Redesigning a minibinder against an AraC family regulator

A tryptophan lies amid the helices of the site studied here, flanked by a mixture of hydrophobic, polar and charged side chains. The target was an AraC family transcriptional regulator from Pasteurellaceae, possibly just one domain of it, and the binder was a helical protein of 80 residues. Every structure and binding outcome described here was computed, not measured.

Target sequence: MARFFVTSPHREGGQAQFIEQPLPRKTSNENINQLLDYLRENLQSPHSVNELATRLAMSRSTFTRHFRKATGMSVAQWLIETRLQKGRDLLESSQLTIENIAEQIGFKSAVGFRQHFLKKHQISPKAWRKQFSIRSS

Starting binder sequence: SEIRAILRILRRRSRALQDAIFATIYRIGEAVSKAESTSSGGEREAYRREARALERLKSELFAADKITLKLIRILVKALQ

In silico complex, binder last:
């Protein structure tokens, strides 16, 4: 009964070692669309690829591949583009300062917001507001 | 100036193209979800074809917006 009693630590060996979590088959792209909505509603929060992958029960590499396939973008690019879209809308529909808009849409600073906005639209946020703001005649 | 009037038109176009890109991304996700949830091989392939058509549309919208943004950049430089 002593040590001659060596159990094979593993017959199918793989139990402790290879545990492949099944991806939610029914909901993999439903999870992506739900994730896109979550990101759009939570732009002020920091988001990491590892956290998002864990939320969807995916490996980092699987998540990155699915996200790019679904959106044509990285998570970082999706966040920037979504923030710029929301910032554009706030410029047109509100009197919030550029600083308040940047904070509300999740840029770290007004400088970052202005830089990304200018790069994308080739016009400053202030000038955009002047051209596209809704005004009474 | 006429250049500034053209810039406003191009910026309005880019705004519309970007809104369409975001909408198309969601439509692709919906089509793929329907393909995954159907038990019929014929219906599944039909939804996959729809998703591929929407992916082509998305690519065309991205390309059109890149061109629009490039034209904007050229015209802005011309004002300098």
């Amino acid at each position: 009964m002593a040590r001659f009693f060596v159990t094979s630590p593993h017959r199918e060996g793989g139990q402790a070692q290879f545990i492949e979590q099944p991806l939610p088959r029914k909901t993999s792209n439903e999870n992506i669309n739900q994730l896109l909505d979550y990101l759009r509603e939570n732009l002020q929060s920091p988001h990491s690829v590892n956290e998002l992958a864990t939320r969807l029960a995916m490996s980092r590499s699987t998540f990155t591949r699915h996200f790019r396939k679904a959106t044509g973008m990285s998570v970082a690019q999706w966040l920037i583009e979504t923030r710029l879209q929301k910032g554009r809308d706030l410029l047109e529909s509100s009197q919030l300062t550029i600083e308040n808009i940047a904070e509300q849409i999740g840029f770290k600073s007004a400088v970052g917001f202005r830089q990304h906005f200018l790069k994308k639209h080739q016009i400053s946020p202030k000038a955009w507001r002047k051209q596209f703001s809704i005004r009474s005649s | 100036s006429e250049i500034r009037a053209i810039l406003r038109i191009l910026r309005r176009r880019s705004r519309a193209l970007q809104d369409a890109i975001f909408a198309t991304i969601y439509r692709i996700g919906e089509a793929v979800s329907k393909a995954e949830s159907t038990s019929s091989g014929g219906e599944r392939e039909a939804y996959r074809r729809e998703a591929r058509a929407l992916e082509r549309l998305k690519s065309e919208l991205f390309a059109a917006d890149k061109i629009t943004l490039k034209l904007i950049r050229i015209l802005v430089k011309a004002l300098q």

In the starting model, F22, I25 and Y26 of the binder's first helix gathered around that tryptophan, target W78. Earlier in the same helix, binder R11 reached toward target W128 and F132, while R15 and D19 formed salt bridges with target E92 and R88, respectively. The second helix touched target M73 and Q122. Each round made one substitution in the running best, initially this design, and was judged against it.

Round 1 changed Y to F at position 26, in the first helix. The tyrosine had rested against target N33, L36, D37 and W78, hydrogen bonding to D37 and, through its backbone, to N33. Computed binding went down. Phenylalanine kept most of the packing and the backbone bond, and reached target R40, but lost D37. The missing hydroxyl, a good donor for a carboxylate, was the likely cause.

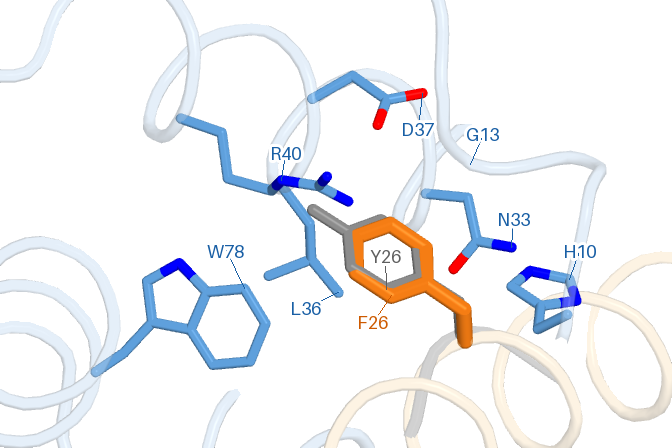
Y to F at binder position 26 near target N33, L36, D37, R40 and W78, with the old side chain gray, the new one orange and target residues blue. Only one of the repeated predictions is pictured each time, with dashes for its possible hydrogen bonds; the discussion ignores those that don't recur across predictions.

Round 2 tried Q to K at position 18, where the first-helix glutamine only grazed target K120. Predicted affinity decreased sharply, and the variant could not be placed on the target with confidence. A positive charge near K120 may have been unfavorable, but there were no reliable contacts to test that idea.

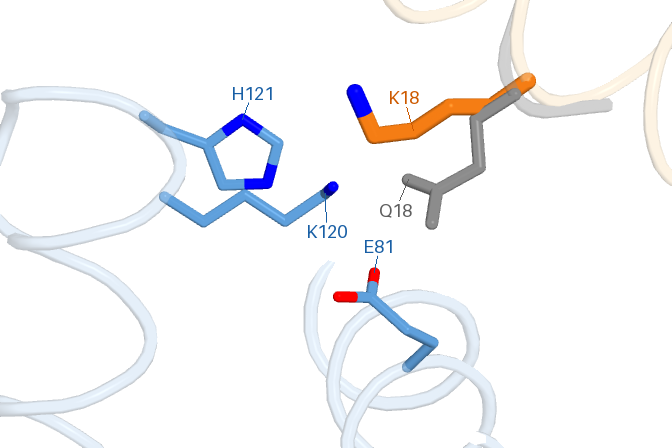
Q to K at binder position 18, with target E81, K120 and H121.

Round 3 moved to the second helix with F to L at position 62. The phenylalanine had leaned on target M73. This substitution was predicted to be harmful. Leucine made no lasting contact with the target, and binder I25 lost W78. The smaller side chain probably could not reach the methionine or support the packing nearby.

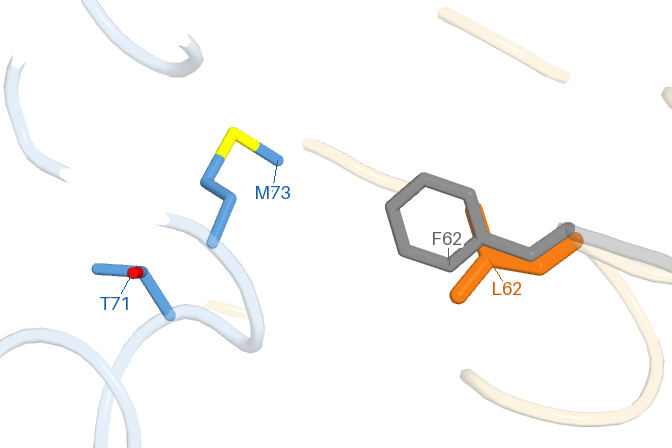
F to L at binder position 62, with target T71 and M73.

In round 4 the substitution was F to A at position 22, whose ring had lain against target W78, E81 and Q85. Predicted binding was greatly reduced. Alanine merely brushed Q85, while binder I25 lost W78 and binder Y26 lost L36. The ring seemed both to cover target surface and to keep its neighbors seated.

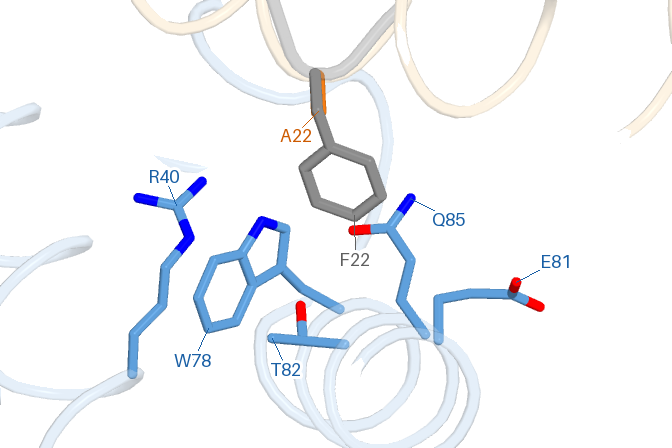
F to A at binder position 22, with target W78, E81, T82 and Q85.

Round 5 made I to Q at position 25, a first-helix residue nestled against target T71 and W78. Computed binding went down steeply, and no dependable binding arrangement emerged. A plausible explanation was that an amide is costly to bury against a tryptophan unless it finds hydrogen-bond partners.

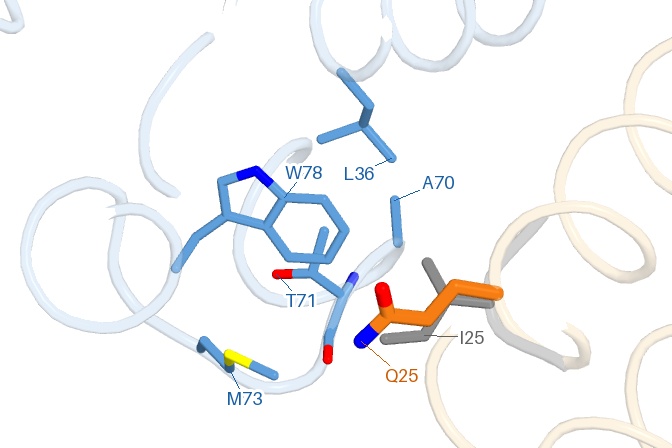
I to Q at binder position 25, with target T71, M73 and W78.

Round 6 tested R to I at position 11. The arginine had hydrogen bonded to the backbone of target H121 and Q122 and lain along I123, W128 and F132. Predicted affinity decreased by a large margin. Isoleucine kept that packing and added Q131, but its side chain could form no hydrogen bonds. The binder shifted, gaining contacts from S33 to target N29 and from L69 to target H121 and Q122, while its F22 and I25 left W78 and its Y26 stopped packing against D37. Hydrophobic contact alone apparently did not hold the helix in a favorable position.

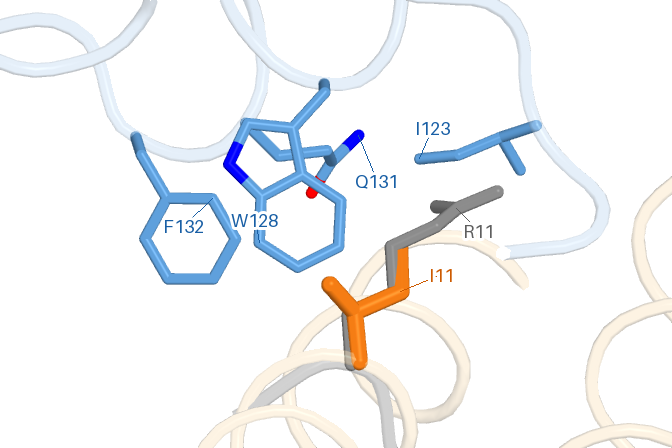
R to I at binder position 11, with target I123, W128, Q131 and F132.

Round 7 introduced Y to I at position 26, replacing the ring that spanned target N33, L36, D37 and W78. The change was predicted to be very harmful. Isoleucine made only glancing contact with target L36 and R40, and binder I25 again lost W78. A short, branched side chain probably offered neither the reach nor the hydrogen-bond donor that this spot favored.

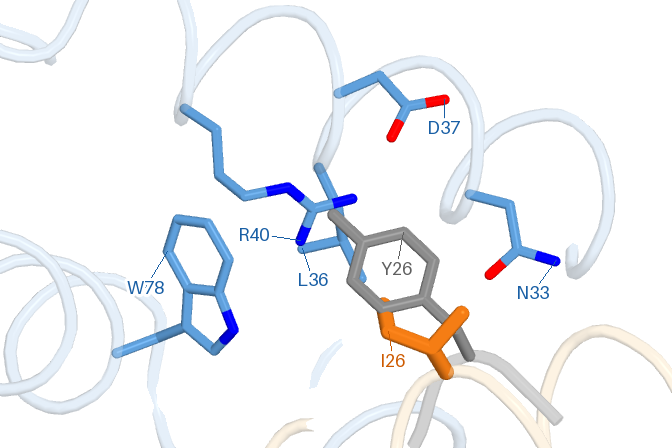
Y to I at binder position 26, with target N33, L36, D37, R40 and W78.

Round 8 made F to Y at position 22, adding a hydroxyl to the ring that sat on target W78, E81 and Q85. Predicted binding was reduced. Tyrosine stayed against W78 and Q85, packed on and hydrogen bonded to target T82, and gave up E81. The contacts did not clearly explain the decline, although burying a hydroxyl can cost more than its new bonds return.

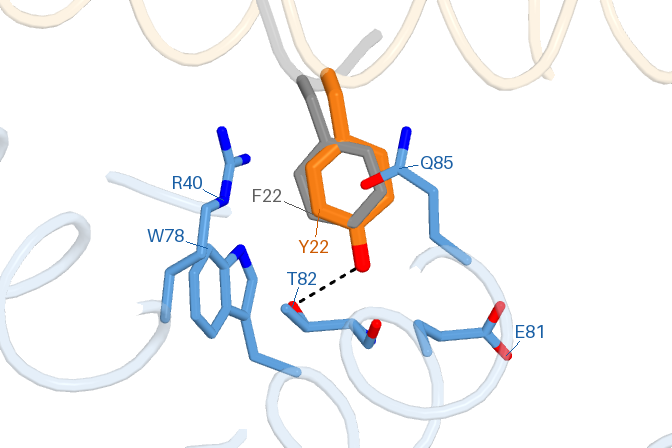
F to Y at binder position 22, with target W78, E81, T82 and Q85.

For round 9 the substitution was R to F at position 11, in place of the arginine that bonded to the backbone of target H121 and Q122 and lay beside W128 and F132. Computed binding went far down, and the model gave no trustworthy placement. Taken with the isoleucine result, this suggested that the position needed hydrogen-bonding ability despite its aromatic surroundings.

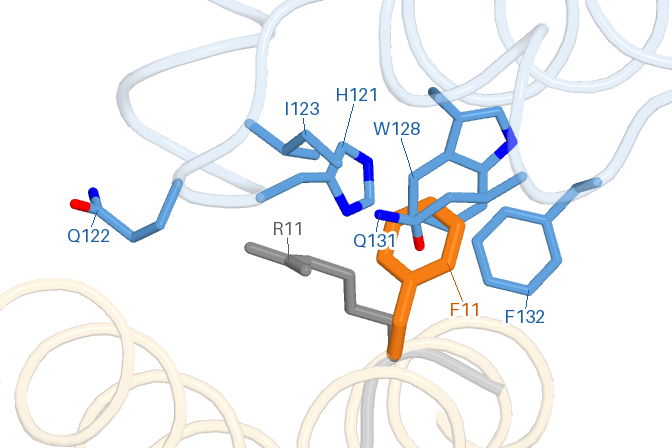
R to F at binder position 11, with target H121, Q122, I123, W128 and F132.

Round 10 changed E to D at position 30 of the binder's first helix, where the glutamate had only skimmed target N33. Predicted affinity increased, and this variant became the running best. Aspartate formed a hydrogen bond with N33, probably because the shorter side chain held its carboxylate at a more suitable distance. The gain came even though binder E36 now lay close to the similarly charged target E30.

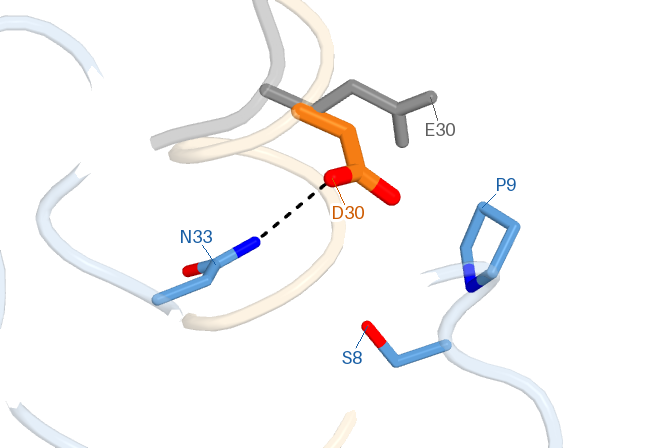
E to D at binder position 30, with target S8, P9 and N33.

Round 11, with D30 in place, tried R to K at position 73. This second-helix arginine had rested on target Q122. Predicted binding was essentially unchanged, and the substitution was not kept. Lysine made the same contact, suggesting that either long, basic side chain could serve.

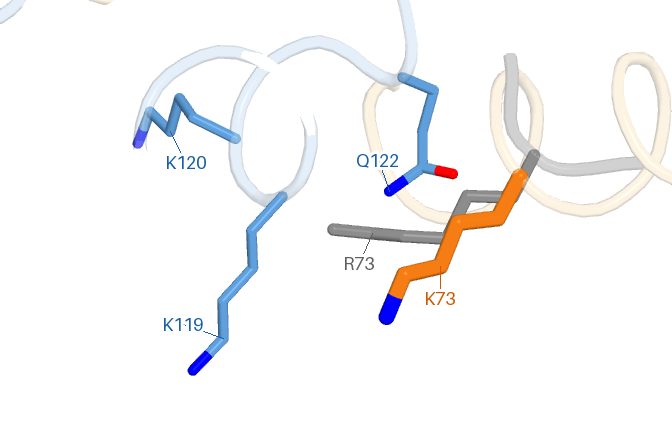
R to K at binder position 73, with target K119, K120 and Q122.

Round 12 made F to G at position 22. In the running best, the ring covered target W78, E81, T82 and Q85. Predicted affinity decreased greatly. Glycine had no persistent target contact, binder D19 lost its hydrogen bond to Q85, and binder I25 lost W78, although binder Y26 gained a bond to R40. As with alanine, removing the ring seemed to loosen the surrounding interface, and glycine may also have weakened the helix.

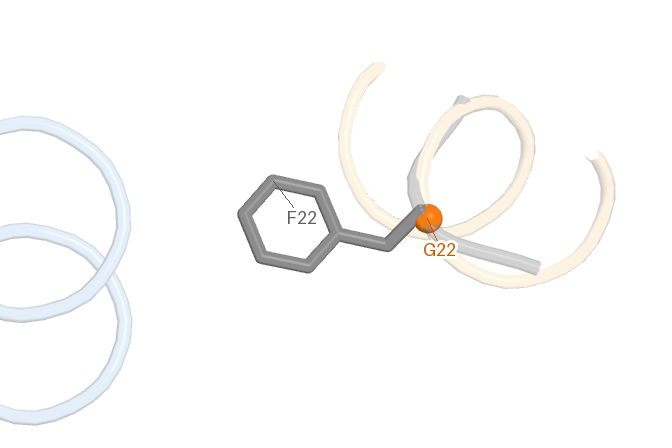
F to G at binder position 22, with the old binder laid onto the new pose and no target residues drawn.

In round 13 the substitution was E to G at position 36, the first-helix glutamate lying near target E30. It was predicted to be harmless but brought no gain, so the running best stood. Glycine removed the pairing of like charges and made no regular contact of its own. Either the repulsion was weak, or its relief was offset by a more flexible helix.

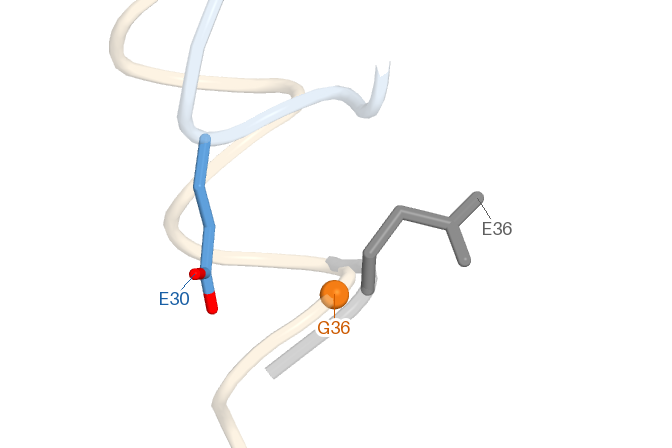
E to G at binder position 36, with target E30.

Round 14 repeated Y to F at position 26, now alongside D30. The tyrosine still touched target N33, L36, D37 and W78 and hydrogen bonded to D37. Predicted binding was strongly reduced, and this time the binder's placement was unreliable. The result again pointed to the hydroxyl, though no contacts were available to explain why the penalty was larger than in round 1.

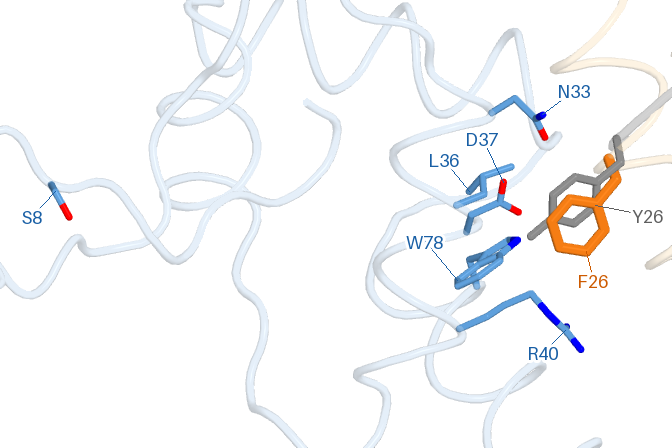
Y to F at binder position 26, with target N33, L36, D37, R40 and W78.

Round 15 tested R to N at position 11, where arginine still bonded to the backbone of target H121 and Q122 and lay against I123, W128 and F132. Computed binding went up, and the variant, carrying D30 and N11, became the running best. The binder shifted so that asparagine hydrogen bonded to target R88 and E92 while still touching F132, and its backbone also bonded to R88. Binder S14 gained a bond to R88, and binder L7 settled against Q131 and F132. Binder I72 left Q122, and binder E36 moved away from target E30. An amide can both donate and accept hydrogen bonds, which probably let it engage these oppositely charged residues as isoleucine and phenylalanine could not.

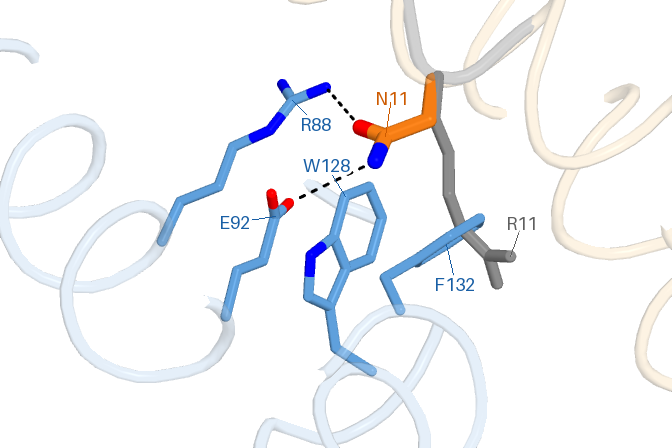
R to N at binder position 11, with target R88, E92, W128 and F132.

Round 16 made Y to W at position 26. In the shifted arrangement, the tyrosine touched target N33, L36 and D37, with hydrogen bonds to N33 and D37. Predicted binding was about the same, and the tyrosine was retained. Tryptophan kept both bonds but no longer packed on L36 or D37. Binder F22 gained contact with R40, while binder D30 lost its bond to N33. The indole NH probably stood in for the hydroxyl, a donor that phenylalanine and isoleucine both lacked.

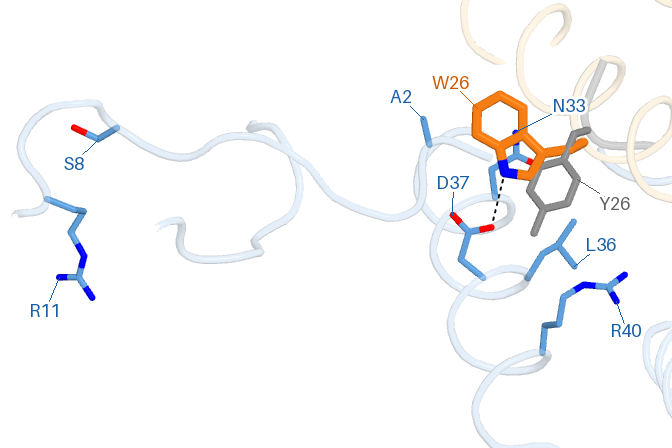
Y to W at binder position 26, with target N33, L36, D37 and R40.

The best design overall was that of round 15, with E to D at position 30 and R to N at position 11. Its predicted binding was greatly improved over the start, and its interface was modelled with confidence.

Final binder sequence: SEIRAILRILNRRSRALQDAIFATIYRIGDAVSKAESTSSGGEREAYRREARALERLKSELFAADKITLKLIRILVKALQ

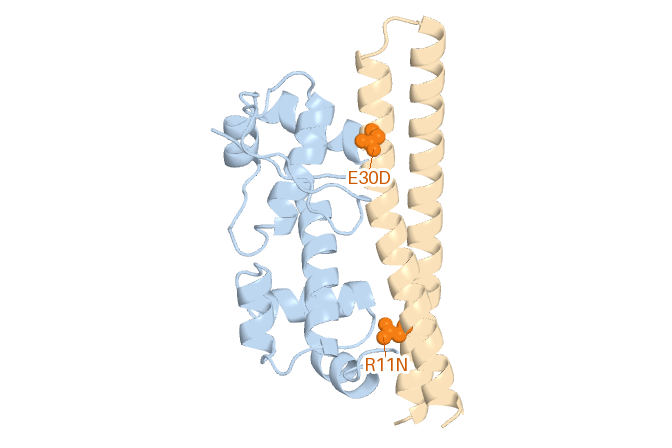
The final complex, with the target pale blue, the binder pale orange and the side chains that differ from the start as orange spheres.

For this target, the predictions favored a hydrophobic center with well-placed polar groups on either side. At the center, that meant phenylalanine at binder position 22 and isoleucine at 25 against target W78, with phenylalanine at 62 on target M73. On one side, they favored an aromatic hydrogen-bond donor at position 26 for target D37, either tyrosine or tryptophan, and aspartate at 30 for target N33. On the other, they favored a polar residue at position 11, with asparagine between target R88 and E92 the best of those tried. Binder positions 36 and 73 tolerated the substitutions tested before the binder shifted. The predictions argued against shrinking the rings at 22 or 62, adding polar groups at 22 or 25, removing the donor at 26, placing lysine at 18, or putting a purely hydrophobic side chain at 11.